User: The target is a transcriptional regulator from Paenibacillus: MRLSQKSLEIACSILNYQNKRGMPPTVDEIRNFVGLRNRSTVYAHLKKLKEEGVVDWVSGESRTLNVLRSDFVVSEYARLLHEKRSDYIYK

The starting antibody Fv, numbered sequentially along its heavy (H:) and light (L:) chains, is: VH: EVQLLESGGGLVQPGGSLRLSCAASGFTFGSDFSSWVRQAPGKGLELVSDIFVNPLITATYYSDSVKDRFTISRDDSKNTLYLQMNSLRAEDTAVYYCTVDAPDRKTYWGQGTLVTVSS VL: DIQLTQSPSSLSASVGDRVTITCRASQSVISSGRNRLHWYQQKPGKAPKLLIYRASNLQSGVPSRFSGSGSGTDFTLTISSLQPEDFATYYCQHLYGNPFTFGGGTKVEIK

Here is the predicted structure of the unmutated complex.
């Protein structure tokens, strides 16, 4: 199972927003936070995340995003960043 | 000039506690990795704990030998990395180094602080 | 966890000797086409100092007599002509994933 870094960033942004605001973000709030131009790109990542059992939501309803595997999301995002650590350092 | 200064080591009895500090100067903590790496006398290097912080997450890692006894944390207002060590054991005796990935794209190491756990 | 096995654990050499140290990983440390394997030098009472990053790239300020080679699971650090300041312990390290680990070290001593 391979999720892209951007997909994991989107999942982490849902968790972060929930922790700080007490509610799930809208797709536009995610789009702005992760620096994506189009809502359709965010939806593509969310669909991949749902396909992998990581997030779900209620179709047609705002603020219903839910991260089902929060520990996995955080650890996998951190793992990807750690894996690329040496490419960042000493360029 | 980037510098990392560890402090807080010393002699402690088994079951005791210590808090190690790693004060950074020459840069400000941001979205980066910081770690504690230890070296027992005459032995090799061992990752103890790692912390990653960015706007999205704070993620921590602990080696199995220290899990549930040690806590890594970072106070960005003080530009300092911490390691709270509880329930210390003889096998925790080591020099503890902090390491930081600085914004200049280099990994820096402190000079280490000695922790001795002995009855 | 990935084990890194260094050989030899120690060696004795004279100034001017060619020194070769090996590091074997228990599984490949390649990710995104890059060897996530690094070499450090450590002198007594001092913190480790990076010599080689990503298997073969010489860190700035490190003398050209140091070189690294290898890929996947088998890596080599070479000192082409040992100098007095090179007597130290050498460690390989992987940053392939968490936890990152170090090899057991190779102590290079004066003969």
């Amino acid at each position: 199972m391979r999720l892209s870094q951007k997909s994991l960033e989107i999942a982490c942004s849902i968790l972060n927003y929930q922790n700080k605001r007490g509610m799930p973000p809208t797709v536009d709030e995610i789009r702005n936070f992760v620096g994506l131009r189009n809502r359709s790109t965010v939806y593509a990542h969310l669909k991949k995340l749902k396909e992998e059992g990581v997030v779900d939501w209620v179709s047609g309803e705002s603020r219903t995003l839910n991260v089902l595997r929060s520990d996995f999301v955080v650890s996998e995002y951190a793992r990807l960043l750690h894996e690329k650590r040496s490419d960042y350092i000493y360029k | 000039e980037v510098q990392l200064l560890e402090s807080g080591g010393g002699l402690v009895q088994p079951g005791g506690s210590l808090r190690l500090s790693c004060a950074a100067s020459g840069f400000t903590f941001g979205s980066d990795f910081s770690s504690w790496v230890r070296q027992a006398p005459g032995k090799g290097l061992e990752l103890v704990s790692d912390i990653f912080v960015n706007p999205l997450i704070t993620a921590t890692y602990y080696s199995d030998s220290v899990k549930d006894r040690f806590t890594i944390s970072r106070d960005d207002s003080k530009n300092t990395l911490y390691l709270q060590m509880n329930s210390l054991r003889a096998e925790d005796t080591a020099v503890y180094y902090c390491t930081v990935d600085a914004p200049d794209r280099k990994t820096y190491w402190g000079q280490g602080t000695l922790v001795t756990v002995s009855s | 966890d990935i084990q890194l096995t260094q050989s030899p654990s120690s060696l004795s050499a004279s100034v001017g000797d060619r020194v070769t140290i090996t590091c074997r990983a228990s599984q490949s440390v390649i990710s995104s086409g890059r060897n996530r394997l690094h070499w450090y030098q450590q002198k007594p009472g001092k913190a480790p100092k990076l010599l080689i990053y990503r298997a073969s790239n010489l860190q700035s300020g490190v003398p050209s007599r140091f070189s690294g080679s290898g890929s996947g699971t088998d890596f080599t650090l070479t000192i082409s002509s040992l100098q007095p300041e090179d007597f130290a312990t050498y460690y390989c390290q992987h940053l392939y994933g968490n936890p990152f680990t170090f090899g057991g070290g190779t102590k290079v001593e004066i003969k």

Expert: All structures and binding outcomes here are predictions from modeled complexes, not measurements.

User: The first mutant has H:Asp101 to Glu, H:Ala102 to Glu and H:Thr107 to Ser. The aspartate pairs with target Arg85 and touches Ile89, the alanine grazes Tyr88, and the threonine contacts Tyr90, adding a backbone hydrogen bond. Do these mutations reduce predicted affinity?

Expert: Yes, greatly, so the starting design remains the parent sequence. No reliable binding arrangement emerges, leaving no contacts to explain the loss.

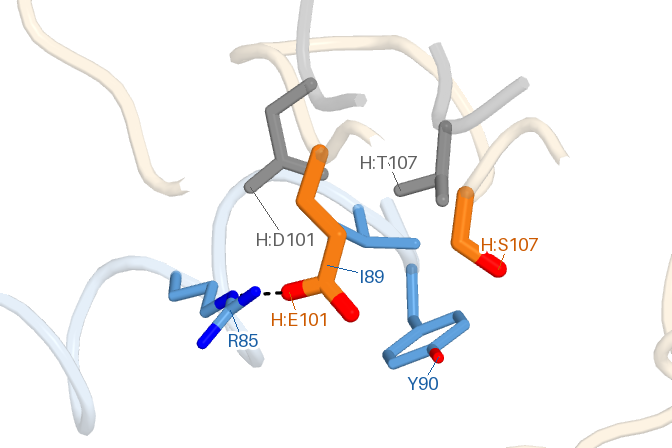
H:Asp101 to Glu and H:Thr107 to Ser, with old side chains gray, new ones orange, and target Arg85, Ile89 and Tyr90 blue. Only one of the repeated predictions is pictured each time, with dashes for its possible hydrogen bonds; the text counts only contacts that most of the models share.

User: Take L:Arg34 to Lys and L:Tyr96 to Leu, where the originals only brush target Asp87 and Glu83, respectively. Is this mutant predicted to hold on as well as before?

Expert: Yes, and even better, so both mutations enter the parent sequence. The lysine forms a salt bridge with Asp87, the leucine rests against Glu83, and H:Ser35 gains a hydrogen bond to target Arg85. Better charge pairing and fit probably help, though neither mutation is tested alone.

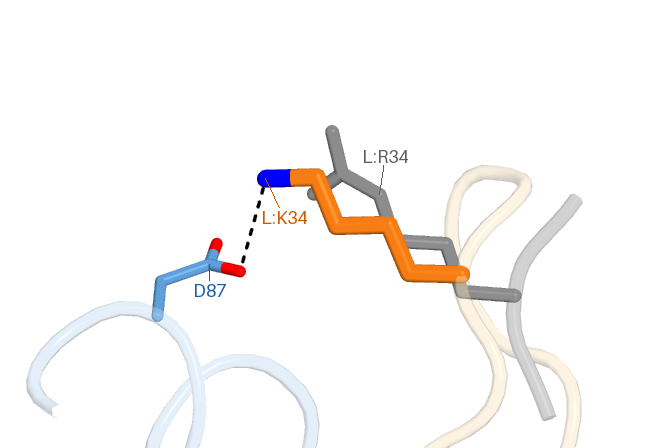
L:Arg34 to Lys beside target Asp87.

User: Next are L:Ser31 to Gly and L:Arg54 to Asp. The serine hydrogen-bonds to target Glu83, the arginine to the backbone of Ser86 and Ile89. Is predicted binding tighter, looser or the same?

Expert: Looser, so the parent sequence stays. Glycine loses the Glu83 bond, although L:Ser32 picks one up. The aspartate bonds to Ser86 but sits near target Asp87, suggesting charge repulsion.

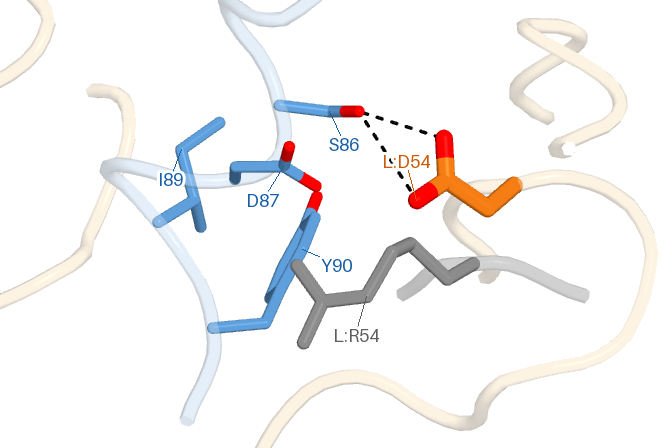
L:Arg54 to Asp with target Ser86, Asp87, Ile89 and Tyr90.

User: Consider H:Ala59 to Asn, H:Arg105 to Glu and L:Tyr53 to Trp. The alanine skims target Ala78, the arginine skims Tyr88 through Tyr90, and the framework tyrosine lies against Ile89 and Tyr90. Does this raise, lower or preserve predicted binding?

Expert: It lowers it sharply, and none is kept. The binder cannot be placed with confidence, so the cause is unclear.

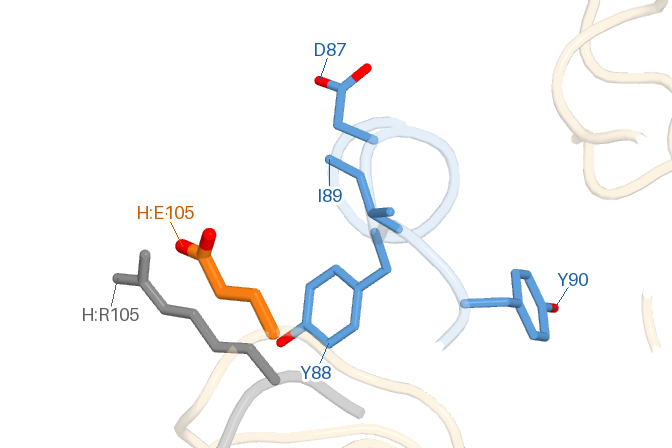
H:Arg105 to Glu near target Asp87 through Tyr90.

User: Now take H:Leu56 to Phe, H:Arg105 to Pro and L:Asn98 to Met. The leucine, in CDR-H2, meets target Glu9, Cys12, Ser13, Phe33 and Tyr77; the arginine grazes Tyr88 through Tyr90, and the asparagine grazes His82. Is predicted affinity reduced?

Expert: No, it rises, and all three join the parent sequence. The phenylalanine trades target Cys12 and Ser13 for Val34 and a backbone hydrogen bond to Asn16. Methionine settles against His82, proline makes only light contact, and L:His38 reaches Tyr90. Better nonpolar packing may outweigh contacts lost elsewhere, including the H:Ser35 bond.

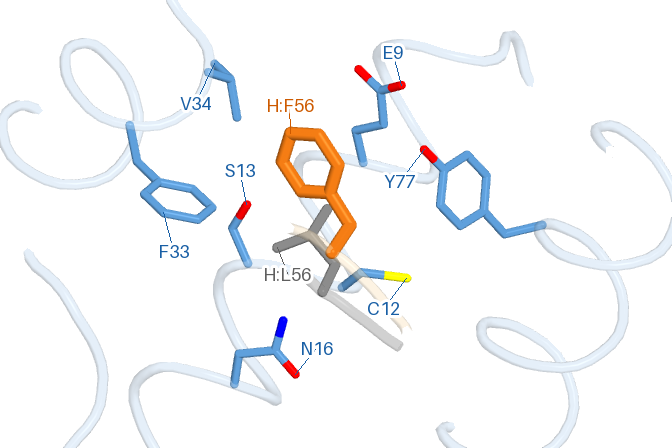
H:Leu56 to Phe among target Glu9, Asn16, Phe33, Val34 and Tyr77.

User: What about H:Phe56 to Leu with L:Met98 to Trp? The phenylalanine occupies that patch around target Val34, and the methionine contacts His82. Is this mutant expected to hold on as well?

Expert: No, far less well, so the parent sequence stands. Leucine resumes its earlier contacts, giving up Val34 and Asn16, while tryptophan touches target Ala78 and hydrogen-bonds to His82. Losing the phenyl ring may hurt, or tryptophan may be too bulky despite its added contacts.

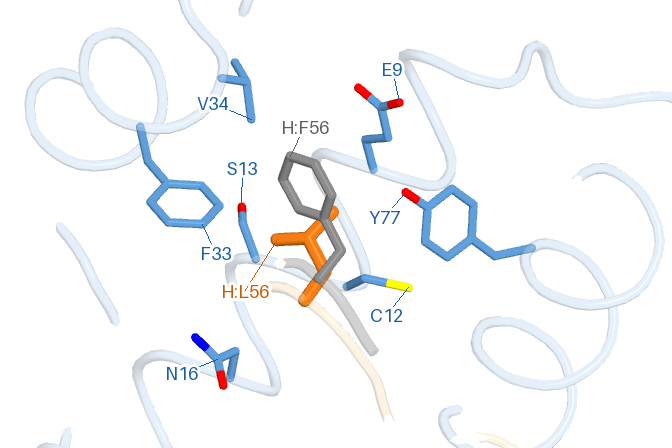
H:Phe56 to Leu among target Cys12, Ser13, Asn16, Val34 and Tyr77.

User: Take H:Asp101 to Glu and H:Ala102 to Lys, in CDR-H3. The aspartate pairs with target Arg85 and contacts Ile89, which the alanine just reaches. What is the predicted verdict: tighter, looser or the same?

Expert: About the same, and the parent sequence is unchanged. Glutamate keeps both contacts, probably because it keeps the charge, while lysine hardly engages Ile89. Glutamate alone therefore seems unlikely to explain the first mutant's loss.

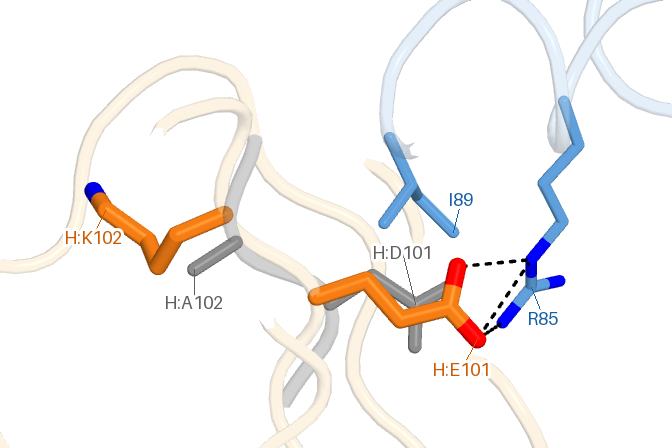
H:Asp101 to Glu and H:Ala102 to Lys beside target Arg85 and Ile89.

User: Consider H:Asp50 to Met, H:Asp101 to Tyr and H:Pro103 to Phe. Both aspartates form salt bridges with target Arg85, and the proline leans on Tyr88. Is computed binding raised, lowered or preserved?

Expert: Lowered greatly, so none carries forward. The binder shifts: methionine has no stable partner, tyrosine grazes target His82, and phenylalanine meets Ser86 and Tyr90. Stripping both negative partners from Arg85 is a likely cause.

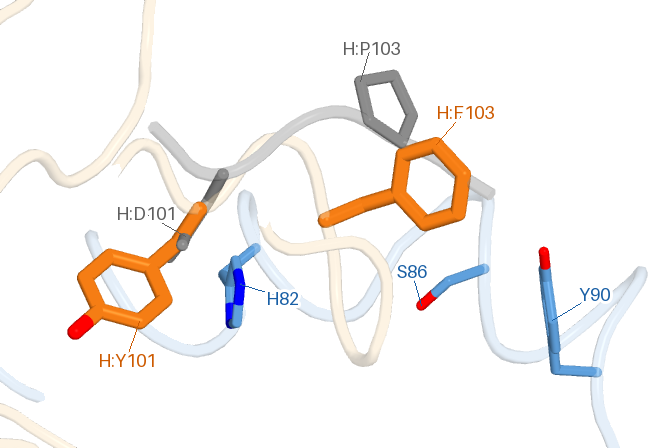
H:Pro103 to Phe and H:Asp101 to Tyr with target His82, Ser86 and Tyr90, the old binder overlaid on the new pose.

User: Next come H:Asn54 to Leu, H:Thr107 to Ser and L:Leu95 to Ile. The asparagine hydrogen-bonds to target Tyr77, the threonine brushes Ile89 and Tyr90, and the leucine contacts Arg85 and Ser86. Do they reduce predicted affinity?

Expert: Yes, severely, and the parent sequence stays. No dependable complex emerges. A leucine side chain cannot hydrogen-bond to Tyr77, which may matter, but the other mutations could also contribute.

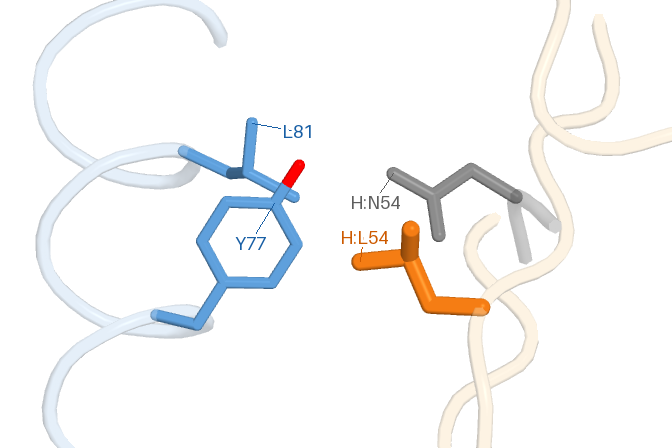
H:Asn54 to Leu near target Tyr77 and Leu81.

User: Take H:Asp101 to Phe and H:Lys106 to Pro. The aspartate pairs with target Arg85 and touches Ile89, which the lysine skims. Does the modeled mutant hold on as well?

Expert: No, much less well, so neither is kept. Phenylalanine lies against Arg85 without balancing its charge, proline meets target Tyr90, and L:Lys34 loses its bridge to Asp87. Packing seems a poor substitute for these charge pairs, though proline may also strain the loop.

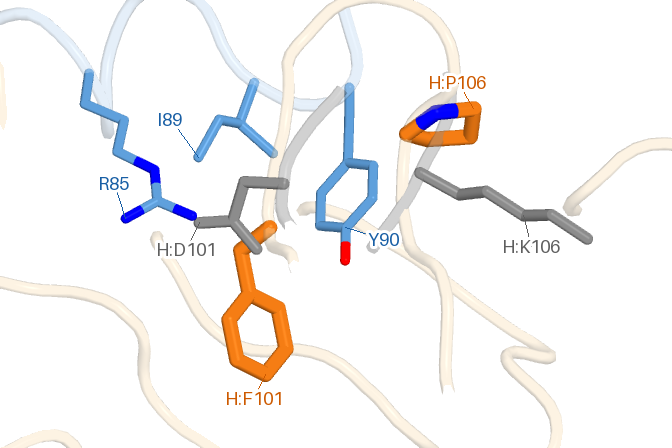
H:Asp101 to Phe and H:Lys106 to Pro with target Arg85, Ile89 and Tyr90, the old binder overlaid on the new pose.

User: Now try H:Phe33 to Trp, H:Thr107 to Ile and L:Leu95 to Gln. The phenylalanine contacts target Leu81, His82, Arg85 and Tyr88; the threonine grazes Ile89 and Tyr90; the leucine meets Arg85 and Ser86. Is predicted binding tighter, looser or the same?

Expert: Far looser, leaving the parent sequence in place. Tryptophan keeps the same partners and isoleucine makes fuller contact, but glutamine only skims the helix, and L:His38 leaves Tyr90. Losing leucine's nonpolar support beside Arg85 may contribute.

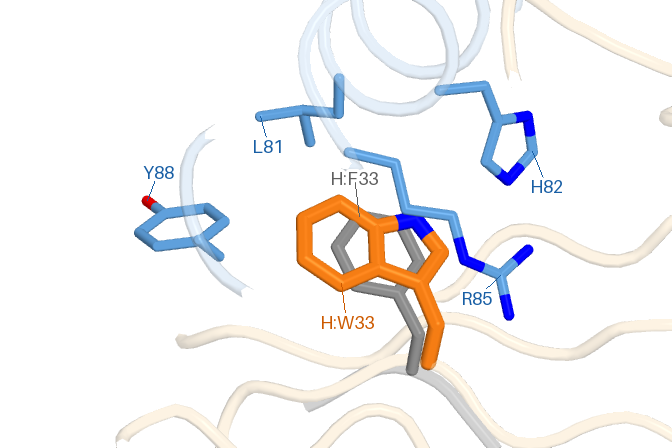
H:Phe33 to Trp against target Leu81, His82, Arg85 and Tyr88.

User: Consider H:Phe33 to Lys, H:Phe56 to Tyr and H:Ile57 to Pro. The first sits against target Arg85 and its neighbors, the second by Val34 and Tyr77, and the third on Cys12, Tyr77 and Ala78. Does this raise, lower or preserve expected binding?

Expert: It lowers it drastically, and all are discarded. Without a trustworthy structure the reason is uncertain, but lysine could repel Arg85, and proline could distort CDR-H2.

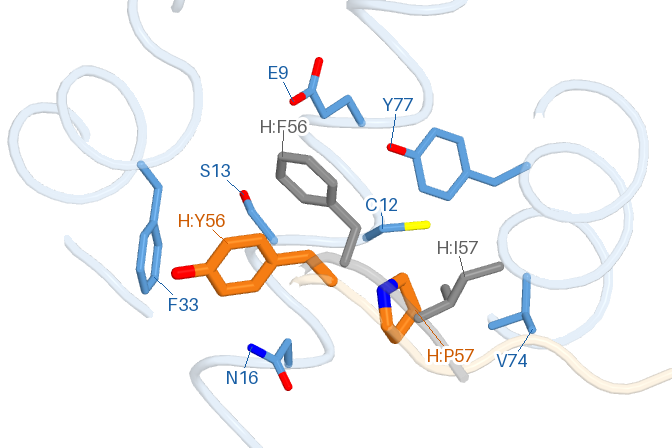
H:Phe56 to Tyr and H:Ile57 to Pro near target Cys12, Asn16, Phe33 and Tyr77.

User: Take H:Phe56 to Gly and L:Ser31 to Glu. The ring contacts target Glu9, Phe33, Val34 and Tyr77, and the serine hydrogen-bonds to Glu83. Do these reduce predicted affinity?

Expert: Yes, by a wide margin, so neither is retained. No convincing placement appears. Glycine plausibly leaves the patch uncovered, while glutamate may repel Glu83.

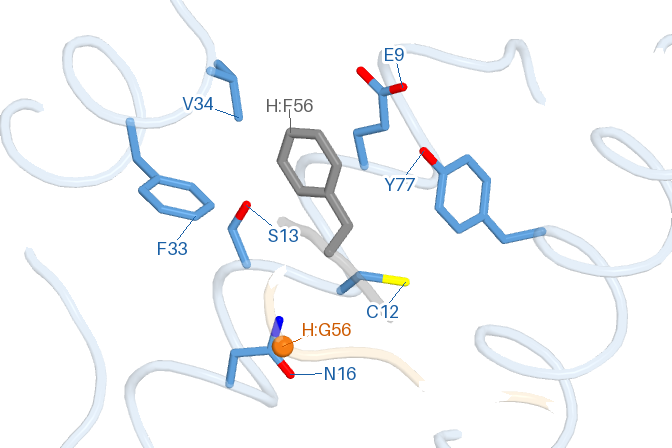
H:Phe56 to Gly near target Glu9, Phe33, Val34 and Tyr77, the mutant overlaid on the earlier design's pose.

User: What about H:Phe52 to Met and L:Phe100 to Tyr? These rings rest on target Leu81 and Arg85, respectively. Is the mutant predicted to hold on as well?

Expert: Yes, and even better, so both enter the parent sequence. Methionine spans target Ala78, Leu81 and His82, while tyrosine only brushes Arg85. H:Ser35 regains its Arg85 bond, and H:Asn54 nestles against Tyr77. Flexible methionine may follow the helix better than a rigid ring, though the tyrosine could share the credit.

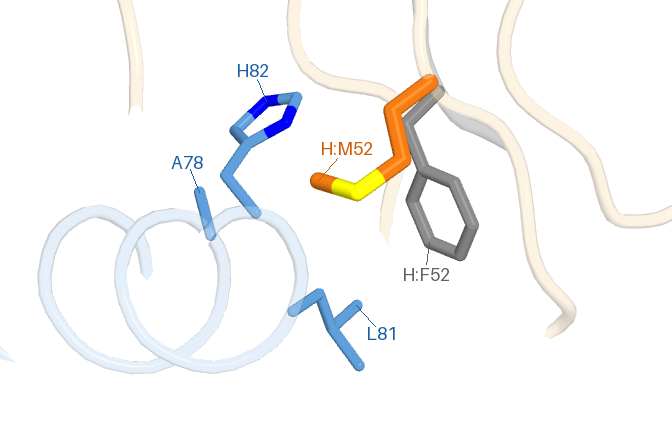
H:Phe52 to Met beside target Ala78, Leu81 and His82.

User: Take H:Asp32 to Tyr, H:Lys106 to Tyr and L:Ser31 to Gly. The aspartate lightly touches target Tyr88, the lysine Ile89 and Tyr90, and the serine Glu83. Is computed binding tighter, looser or the same?

Expert: Much looser, so the parent sequence stays. No reliable complex emerges, and such faint original contacts do not explain the loss.

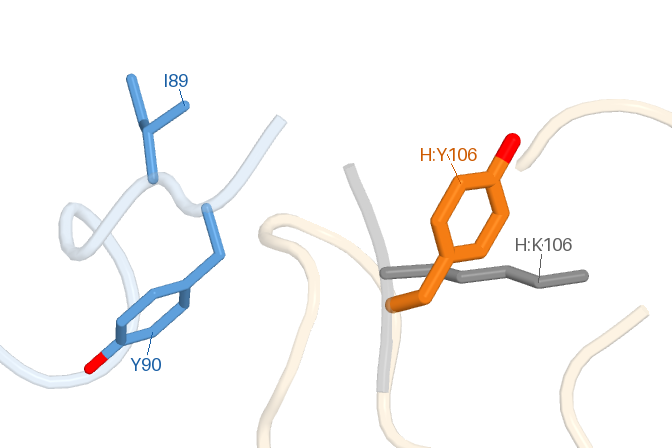
H:Lys106 to Tyr near target Ile89 and Tyr90.

User: Which design comes out best?

Expert: The one carrying H:Phe52 to Met, H:Leu56 to Phe, H:Arg105 to Pro, L:Arg34 to Lys, L:Tyr96 to Leu, L:Asn98 to Met and L:Phe100 to Tyr. It has a confidently modeled interface and is predicted to bind far better than the start: VH: EVQLLESGGGLVQPGGSLRLSCAASGFTFGSDFSSWVRQAPGKGLELVSDIMVNPFITATYYSDSVKDRFTISRDDSKNTLYLQMNSLRAEDTAVYYCTVDAPDPKTYWGQGTLVTVSS VL: DIQLTQSPSSLSASVGDRVTITCRASQSVISSGKNRLHWYQQKPGKAPKLLIYRASNLQSGVPSRFSGSGSGTDFTLTISSLQPEDFATYYCQHLLGMPYTFGGGTKVEIK

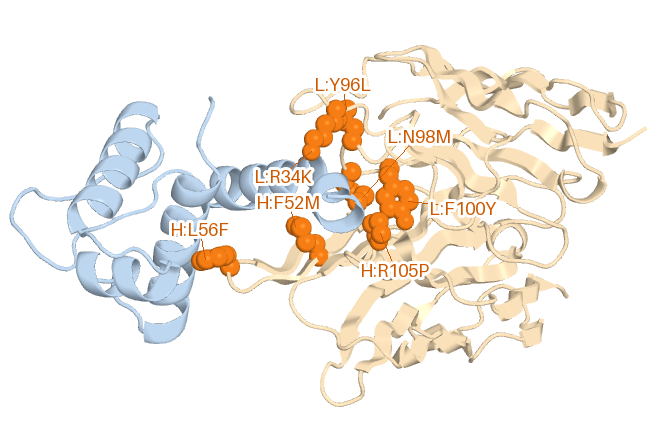
The final complex, with the target pale blue, the binder pale orange and side chains differing from the start as orange spheres.

User: What does this target want from a binder?

Expert: The predictions favor complementary charges: acidic side chains at H:50 and H:101 for target Arg85, and basic ones at L:34, L:36 and L:54 for target Asp87.

Around these, they favor nonpolar packing. H:Phe33, H:Met52, L:Leu95 and L:Met98 line the helix bearing Arg85. H:Phe56 and H:Ile57 cover the patch around target Tyr77, where H:Asn54 adds a hydrogen bond. H:Pro105, L:His38, L:Leu50 and L:Tyr53 surround target Tyr90.

Because mutations come in groups, single-position lessons are inferences. Still, the predictions argue against removing Arg85's acidic partners, placing acids near target Glu83 or Asp87, shrinking H:Phe56 or making L:Leu95 polar. Extra bulk is no shortcut either, as every mutant that introduces tryptophan is predicted to bind far worse.